# Side-chain swaps in a nanobody directed at an Alcaligenes hydrolase

The target was an alpha/beta hydrolase from Alcaligenes, possibly a single domain of the enzyme. Its site combined hydrophobic helical surfaces with polar loops and several acidic residues. All structures and outcomes described here were computed, and no affinity was measured.

Target sequence: MTSSLPWGGSEGAVIVHLLAAQTSYLDAVVSFNGGGRWFQDDVLYSVSVEAMPAADKKAMLEGLGDFLKQAKAGLDTDMSQHGRDWWQQMLNLDQADVLRKIGIPALVIQSGRDTSVSPQAAAQMLVQVDNPHLVRRTYPDLDHGMNQPDGSSAMPQVVGDIAQWLNQLKRGTP

Starting nanobody sequence: EVQLVESGGGVVQPGGSLRLSCVASRITSSLPFIAWYRQTPGNQRDWLATIIGNIKQIYADSVKGRFTVSRDNAKNTVYLQMNSLRPEDTALYYCRDFLGGYWGQGTLVTVSS

Here is the predicted structure of the unmutated complex.
Amino acid sequence: MTSSLPWGGSEGAVIVHLLAAQTSYLDAVVSFNGGGRWFQDDVLYSVSVEAMPAADKKAMLEGLGDFLKQAKAGLDTDMSQHGRDWWQQMLNLDQADVLRKIGIPALVIQSGRDTSVSPQAAAQMLVQVDNPHLVRRTYPDLDHGMNQPDGSSAMPQVVGDIAQWLNQLKRGTP
Amino acid sequence: EVQLVESGGGVVQPGGSLRLSCVASRITSSLPFIAWYRQTPGNQRDWLATIIGNIKQIYADSVKGRFTVSRDNAKNTVYLQMNSLRPEDTALYYCRDFLGGYWGQGTLVTVSS
Repeated sequence: MTSSLPWGGSEGAVIVHLLAAQTSYLDAVVSFNGGGRWFQDDVLYSVSVEAMPAADKKAMLEGLGDFLKQAKAGLDTDMSQHGRDWWQQMLNLDQADVLRKIGIPALVIQSGRDTSVSPQAAAQMLVQVDNPHLVRRTYPDLDHGMNQPDGSSAMPQVVGDIAQWLNQLKRGTP
Repeated sequence: EVQLVESGGGVVQPGGSLRLSCVASRITSSLPFIAWYRQTPGNQRDWLATIIGNIKQIYADSVKGRFTVSRDNAKNTVYLQMNSLRPEDTALYYCRDFLGGYWGQGTLVTVSS
């Protein structure tokens, strides 16, 4: 096993944060666009920012709200038990509590043009958590997938920035 | 990780019908929030329909009454049944895992006389 640096985006960001909070064998973690404190707020945000007629958006938010209420309670949402369990666990997870428990270096990357999770909610959560192991890095012009507005990928730049961060950790912990 | 693959596009005359499929793969086996979009050259993607679990189907006014979204959870497949097709329905059609933000590669529908 090489040095333990798992990384993940979106749902993978939540998984990476859980691993960092619950285990002692990881050296550091990197997450991308993991969202705010409560998963249901990110789900509602993703609809709220869609370009669609207001009446359709309202209907969508109402139907989604009904689904989220049932799923959070573990009620019948006409899904498999595995899918139902996943939704219940995700909706009941306090991501701020997870982040407070991280005791290893964590680079938390956030895109500014993210329409899947709220950059503002993620920023507010990190301020409130106030954990010195967490370093927030923002890219104001990138989308959820780490792409520039012209569609080109910024991942080469982002990987370079991650490498720099890792080098600084090694110099700080000889 | 989610991979979405659309299929069922093709060439059809006005008034005709097509059924699009969106096959999803995922360890959890269920994506409760799948949406259909379409895109014409030089324009933004337009939302068409959403299915939430098997609880609710919601349609844009432009396709209401002509398009129907449905799903088969055993096959991890969401369908878009398109009836009474018009030349202005010509577009590249995408399905989207709304929560993960993932898009398929699209399937082309051409409605021409």

Numbering runs sequentially along each chain rather than following an antibody scheme, and every swap was made in the binder. Initially, binder Pro32, Phe33, Trp47, Ile52, Ile58, Phe98 and Leu99 covered a patch that included the target's Val43, Val47, Met60, Leu64, Phe67 and Trp87. Binder Arg96 formed a salt bridge with target Glu50. The starting design served as the first lead.

## I58F, R96G and F98V

With I58F, R96G and F98V, binding would probably be compromised. Ile58 had rested on the target's Ala59 and Met60, Arg96 had paired with Glu50, and Phe98 had covered Ser46, Val47, Glu50 and Met60. The variant could not be placed reliably, so its new contacts were unknown.

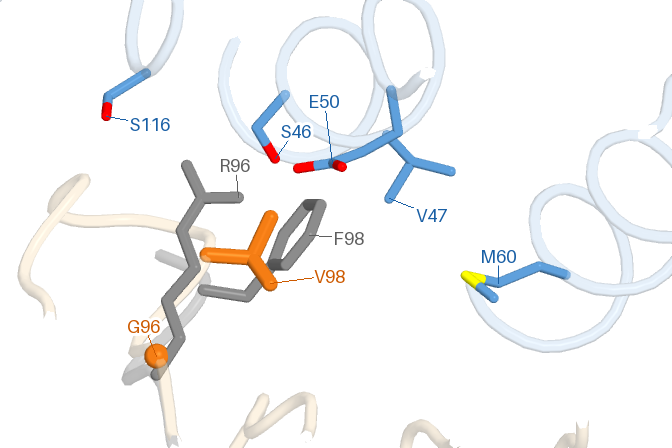
F98V and R96G are shown near target Val47, Glu50 and Met60, with old side chains gray, new ones orange and target residues blue. Dashes in these pictures mark polar contacts in a single prediction; some don't hold up in repeat predictions, and the text doesn't count them.

## F33W, I52F and N54Q

For F33W, I52F and N54Q, the prediction was that binding worsened. Trp33 left the target's Val47, Met60 and Leu64 for Val43 and Trp87. Phe52 kept Leu64 but lost Gly63 and Phe67, while Gln54 loosened the contact with Asp78. The binder shifted, perhaps because the larger side chains did not fit the original arrangement.

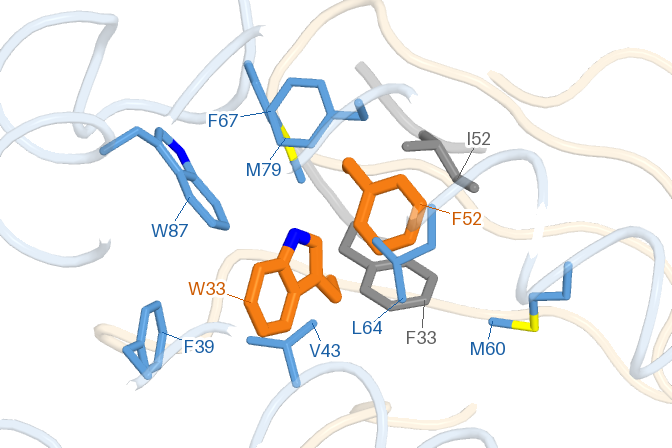
F33W and I52F are shown with target Val43, Met60, Leu64, Phe67 and Trp87.

## R26S, K56N and G101R

The R26S, K56N and G101R form was predicted to perform on a par with the current lead. Position 26 had no stable contact before or after. Asn56 only grazed target Gly63, where lysine had packed, and Arg101 merely brushed Ser116, so the swapped positions gained or lost little.

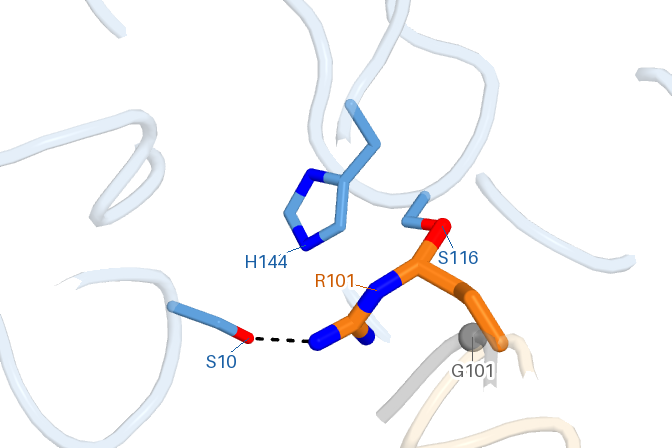
G101R is shown beside target Ser10, Ser116 and His144.

## S30R, R96M and G101T

Introducing S30R, R96M and G101T would probably weaken binding. Unlike the peripheral serine, Arg30 formed a salt bridge with target Glu11 and reached His82, Trp86 and Trp87. However, Met96 gave up the Glu50 salt bridge, Thr101 hardly reached Ser116, and binder Phe33 left Val47 and Met60. The new contacts apparently did not offset these changes, although no single swap could be blamed.

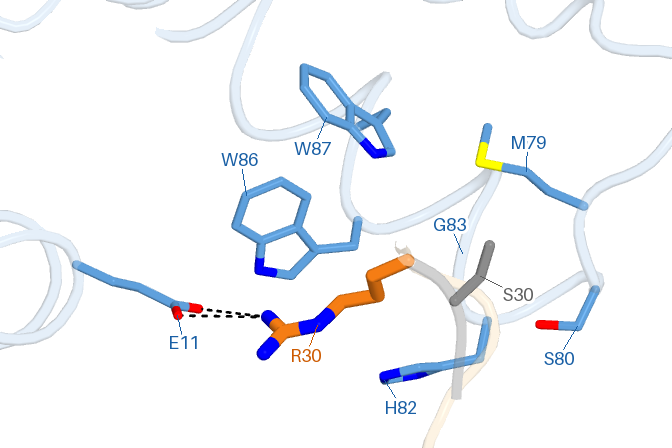
S30R is shown with target Glu11, His82, Trp86 and Trp87.

## P32D and Y59H

In the case of P32D and Y59H, predicted binding held about steady. Asp32 retained target Met79 but traded proline's contacts with Phe67 and Trp87 for hydrogen bonds to Ser80. Binder Phe33 took over those aromatic partners, possibly compensating. His59 lost only a marginal contact with target Asp56.

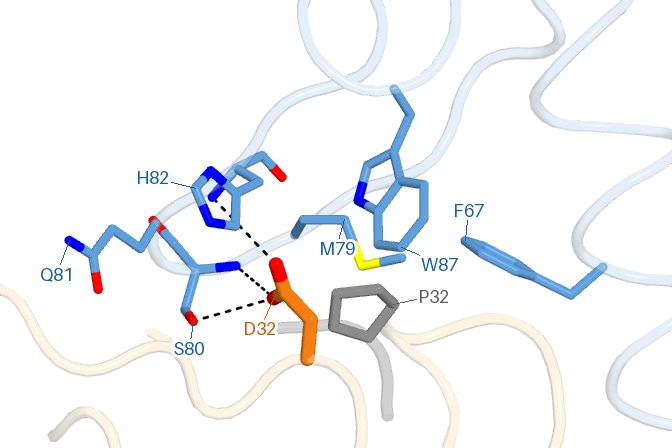
P32D is shown with target Phe67, Met79, Ser80 and Trp87.

## F98L and L99F

Against the target, the F98L and L99F form was expected to roughly match the current lead. Leu98 retained only a faint contact with target Met60 from the broad patch that phenylalanine had covered. Phe99 kept Val43 and exchanged Trp87 for Phe39. A gain from one ring may have balanced the loss of the other.

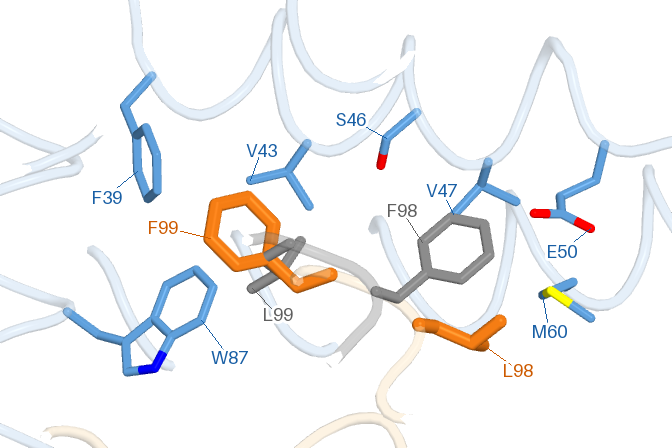
F98L and L99F are shown with target Phe39, Val43, Val47, Met60 and Trp87.

## I58L and F98L

Pairing I58L with F98L would probably impair binding. Leu58 kept target Met60 but lost Ala59, Leu98 again left its patch largely uncovered, and the binder shifted. Compared with the preceding variant, either I58L was costly or Phe99 had been compensating for Leu98.

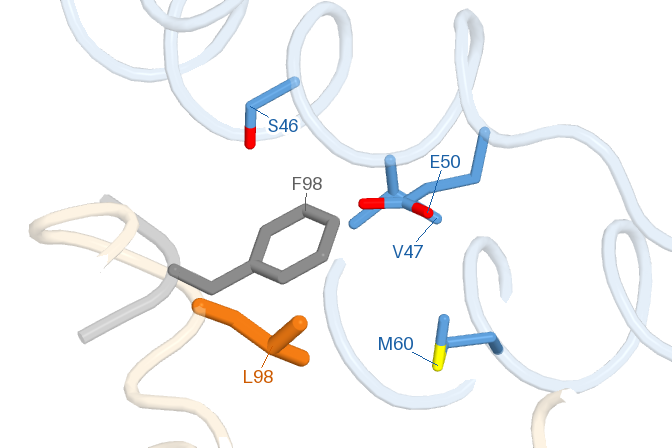
F98L is shown with target Ser46, Val47, Glu50 and Met60.

## G100R and G101K

For G100R and G101K, the computed consequence was that binding improved. Neither glycine in this stretch of CDR3 had made a stable contact. Lys101 formed a salt bridge with target Glu50 and hydrogen bonds to the backbone of Ser46 and Thr115, while Arg100 had no steady partner. Positive charge plausibly suited this acidic region, even though binder Tyr37 lost its hydrogen bond to Glu50. This variant became the current lead.

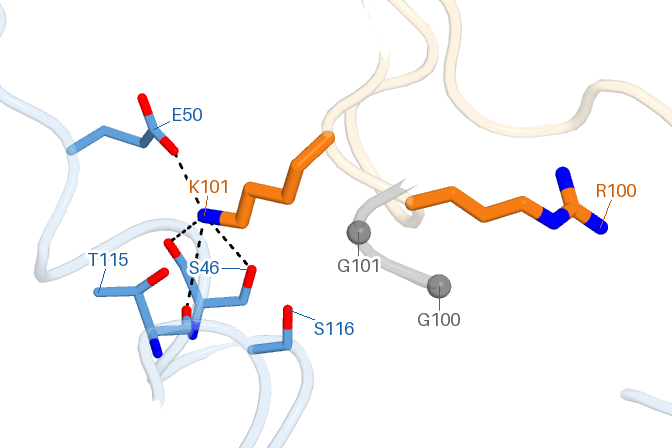
G100R and G101K are shown near target Ser46, Glu50, Thr115 and Ser116.

## F33A, F98Y and L99F

The F33A, F98Y and L99F form was predicted to outperform the current lead. Ala33 surrendered most of its contact with the target's Val47, Met60 and Leu64, but Tyr98 still covered Val47 and Met60. Where leucine had touched only Trp87, Phe99 also reached Phe39, Val43, Phe67 and Leu68. Shrinking residue 33 may have made room for this ring in the hydrophobic pocket.

The binder shifted, and its Arg100 gained target Glu11 and Trp87, while Lys101 lost its earlier bonds. All three swaps were carried forward.

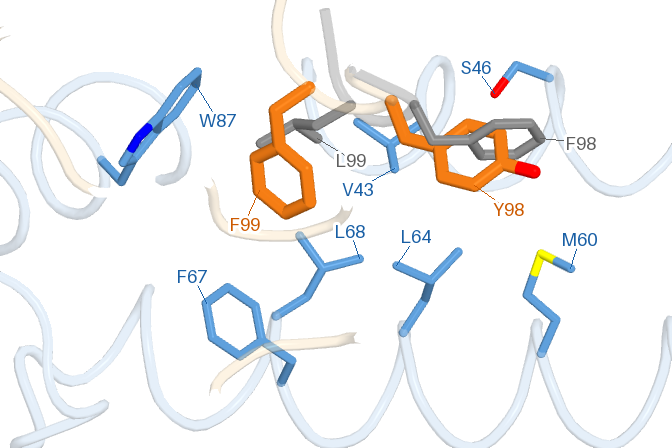
F98Y and L99F are shown with target Val43, Met60, Phe67, Leu68 and Trp87, with the old binder laid onto the new pose.

## P32A, K56D and K101D

With P32A, K56D and K101D, binding would probably be severely compromised. Ala32 preserved the contacts with target Phe67 and Trp87, Asp56 drew back from Gly63, and Asp101 still hydrogen-bonded to Ser116. Binder Arg100 lost Trp87. These modest changes did not explain so large a decline, but replacing lysines with aspartates may have created repulsion from the acidic site.

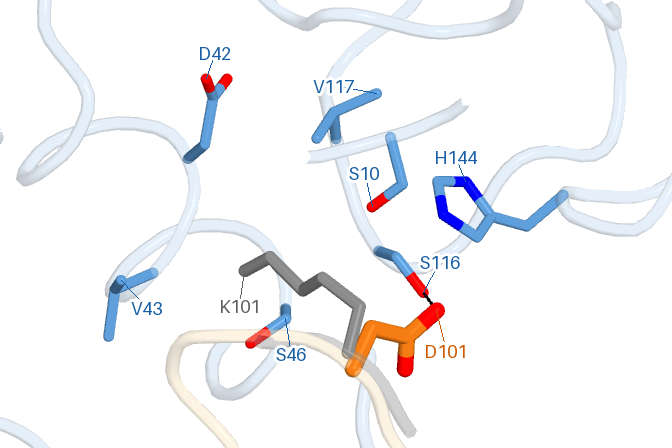
K101D is shown with target Ser10, Asp42, Ser116 and His144.

## S30V and N54I

For S30V and N54I, the prediction was that binding worsened sharply. Val30 lost serine's contact with target Met79, while Ile54 added Met79 to its contact with Asp78. The binder shifted, pulling Phe99 from target Phe67 and Leu68, and Trp47 from Met52. Branched hydrophobic side chains beside this target loop may have disturbed packing elsewhere.

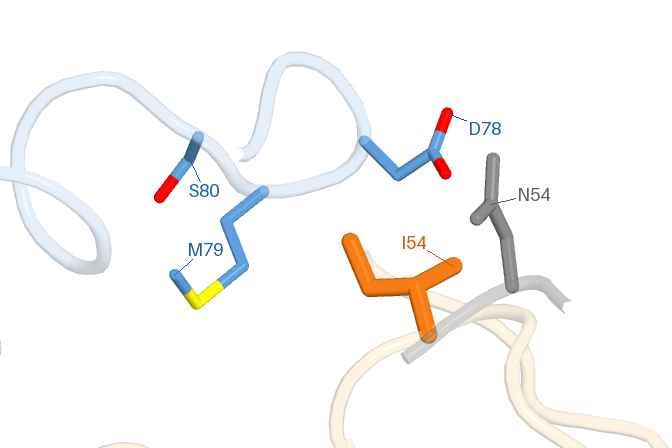
N54I is shown beside target Asp78, Met79 and Ser80.

## R100P and K101A

The R100P and K101A form was expected to perform far below the current lead. Pro100 lost arginine's salt bridge with target Glu11 and its contact with Trp87, although Ala101 stayed against Ser116. Binder Phe99 also lost Phe67. Both the removal of positive charge and proline's constraint on the loop could have contributed.

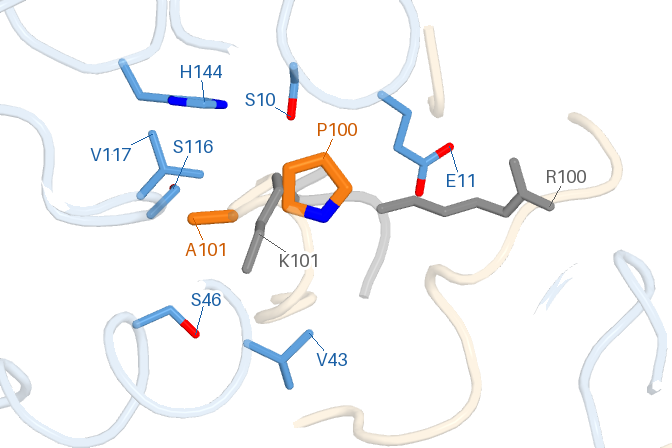
R100P and K101A are shown with target Ser10, Glu11, Ser116 and His144.

## S30G and Q57I

Making S30G and Q57I would probably improve binding. Gly30 retained little of serine's contact with target Met79, and position 57 had no stable partner in either form. The gains lay elsewhere: binder Ser29 made a backbone hydrogen bond to target Trp87, Ile55 met Asp66, and Asn73 met Asp78. Glycine may have let CDR1 settle more closely, although its effect was not isolated. Both swaps were retained.

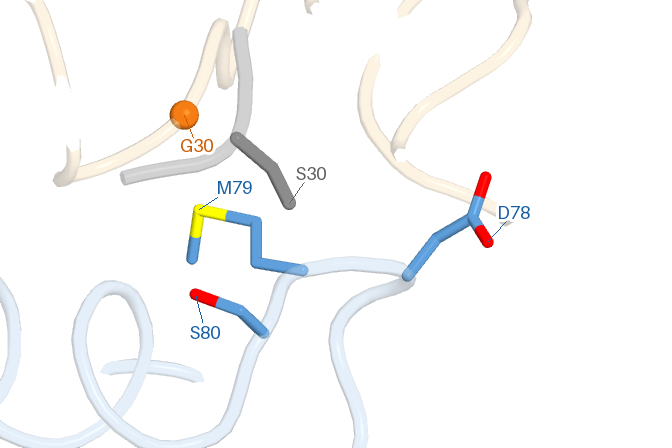
S30G is shown beside target Asp78, Met79 and Ser80.

## I55L and R96Y

In the case of I55L and R96Y, predicted binding was essentially unchanged. Leu55 left the target's Asp66 and Phe67 and only skimmed Asp78. Tyr96 replaced the Glu50 salt bridge with a hydrogen bond to Ser116, suggesting that the bridge was dispensable in this setting. The current lead was kept.

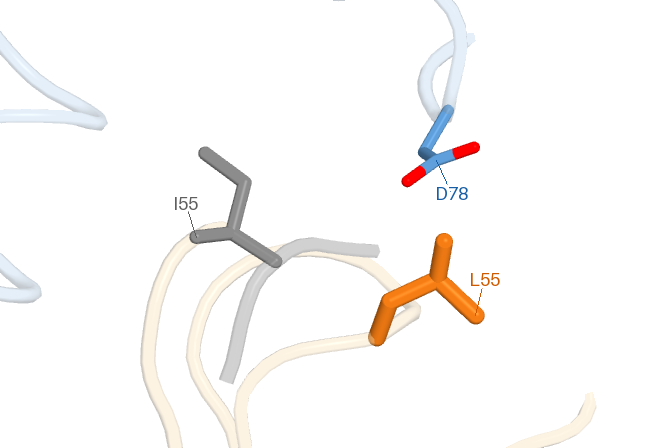
I55L is shown near target Asp78, with the old binder laid onto the new pose.

## Y98S and K101R

Against the target, the Y98S and K101R form was predicted to fare much worse than the current lead. Ser98 was too short to cover target Val47 and Met60, and binder Phe99 lost Phe67 and Leu68. Arg101, replacing a lysine that lay against Ser116 and His144, bonded to Glu50 and the backbone of Ser46 and Thr115. These polar gains apparently could not replace the hydrophobic packing.

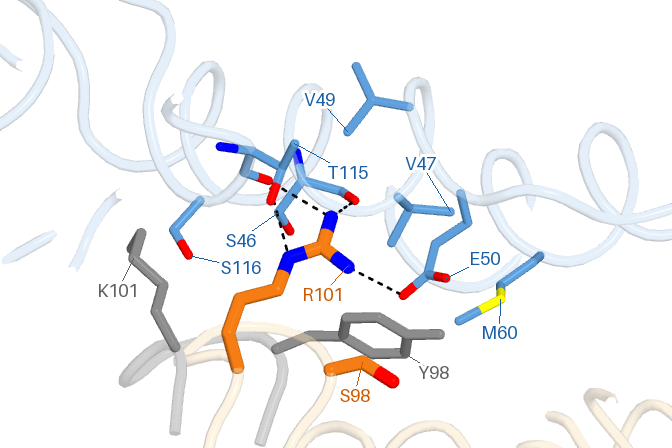
Y98S and K101R are shown with target Ser46, Val47, Glu50, Met60 and Thr115.

## I52L, K101R and Y102V

With I52L, K101R and Y102V, binding would probably be strengthened. Leu52 lost target Met60 but kept Gly63, Leu64 and Phe67, and position 102 remained without a stable contact. Arg101 left His144, hydrogen-bonded to Ser10 and lay along Phe39, Ser116 and Val117, while Arg100 lost its Glu11 salt bridge. The presence of K101R here suggested that Y98S had driven the preceding decline. This variant became the current lead.

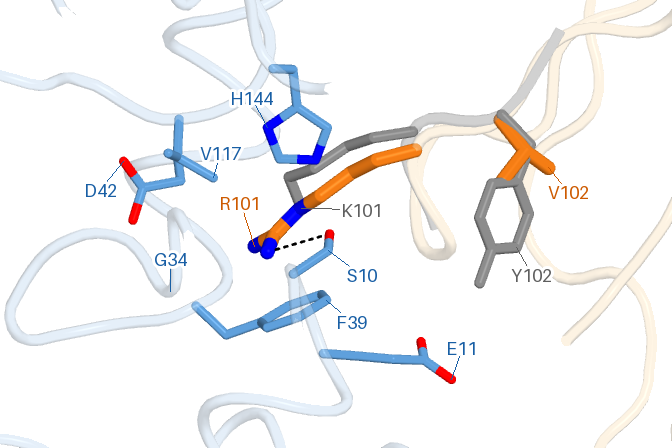
K101R and Y102V are shown with target Ser10, Phe39, Asp42 and Val117.

## G30S, F99L and R100G

For the reversions G30S, F99L and R100G, the computed consequence was that binding worsened. Ser30 regained target Met79 and bonded to the Ser80 backbone, but binder Thr28 and Ser29 lost their hold on His82, Trp86 and Trp87. Leu99 kept only Trp87 from the pocket that phenylalanine had filled, and Gly100 scarcely reached that residue. The combined loss of packing probably outweighed the gains at position 30.

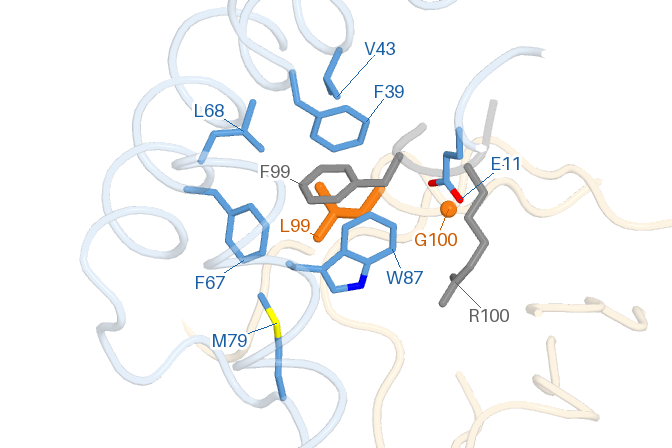
F99L and R100G are shown with target Phe39, Val43, Phe67, Leu68 and Trp87.

## The final design

The best design overall was the variant produced by I52L, K101R and Y102V. Relative to the start, it carried S30G, F33A, I52L, Q57I, F98Y, L99F, G100R, G101R and Y102V. It was predicted to bind far better than the starting nanobody, and its interface was modelled with confidence.

Final sequence: EVQLVESGGGVVQPGGSLRLSCVASRITSGLPAIAWYRQTPGNQRDWLATILGNIKIIYADSVKGRFTVSRDNAKNTVYLQMNSLRPEDTALYYCRDYFRRVWGQGTLVTVSS

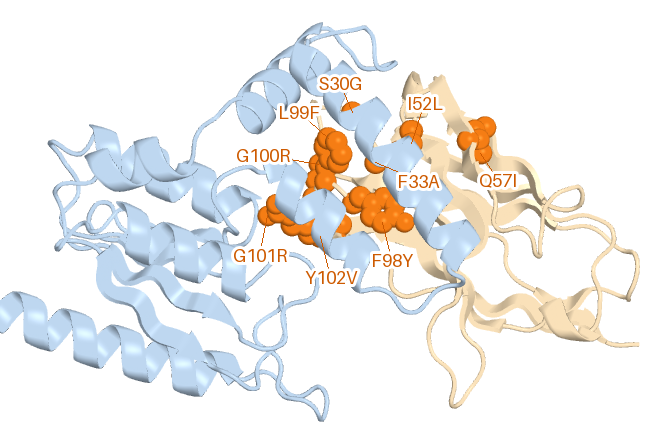
The final complex is shown with the target pale blue, the binder pale orange and side chains that differ from the start as orange spheres.

## What the target wants from a binder

Because swaps were always combined, individual preferences remained inferences. The predictions favored a hydrophobic centre built on two binder aromatics: one at 98 over target Val47 and Met60, and phenylalanine at 99 among Phe39, Val43, Phe67, Leu68 and Trp87, accompanied by a small residue at 33. Binder Trp47, Ile58 and an aliphatic residue at 52 covered the target surface from Met52 to Phe67.

Around this centre, the predictions favored long, positively charged side chains at binder positions 100 and 101, although their partners varied. Glycine at 30 accompanied close contact between CDR1 and target His82, Trp86 and Trp87. Binder Tyr37 and Arg96 engaged target Glu50, but position 96 could also accommodate tyrosine.

The predictions disfavored combinations that put small side chains at 98, larger aromatics at 33 and 52, branched hydrophobic residues at 30 and 54, aspartates at 56 and 101, or proline at 100. New polar contacts tended not to help when the hydrophobic centre lost its packing.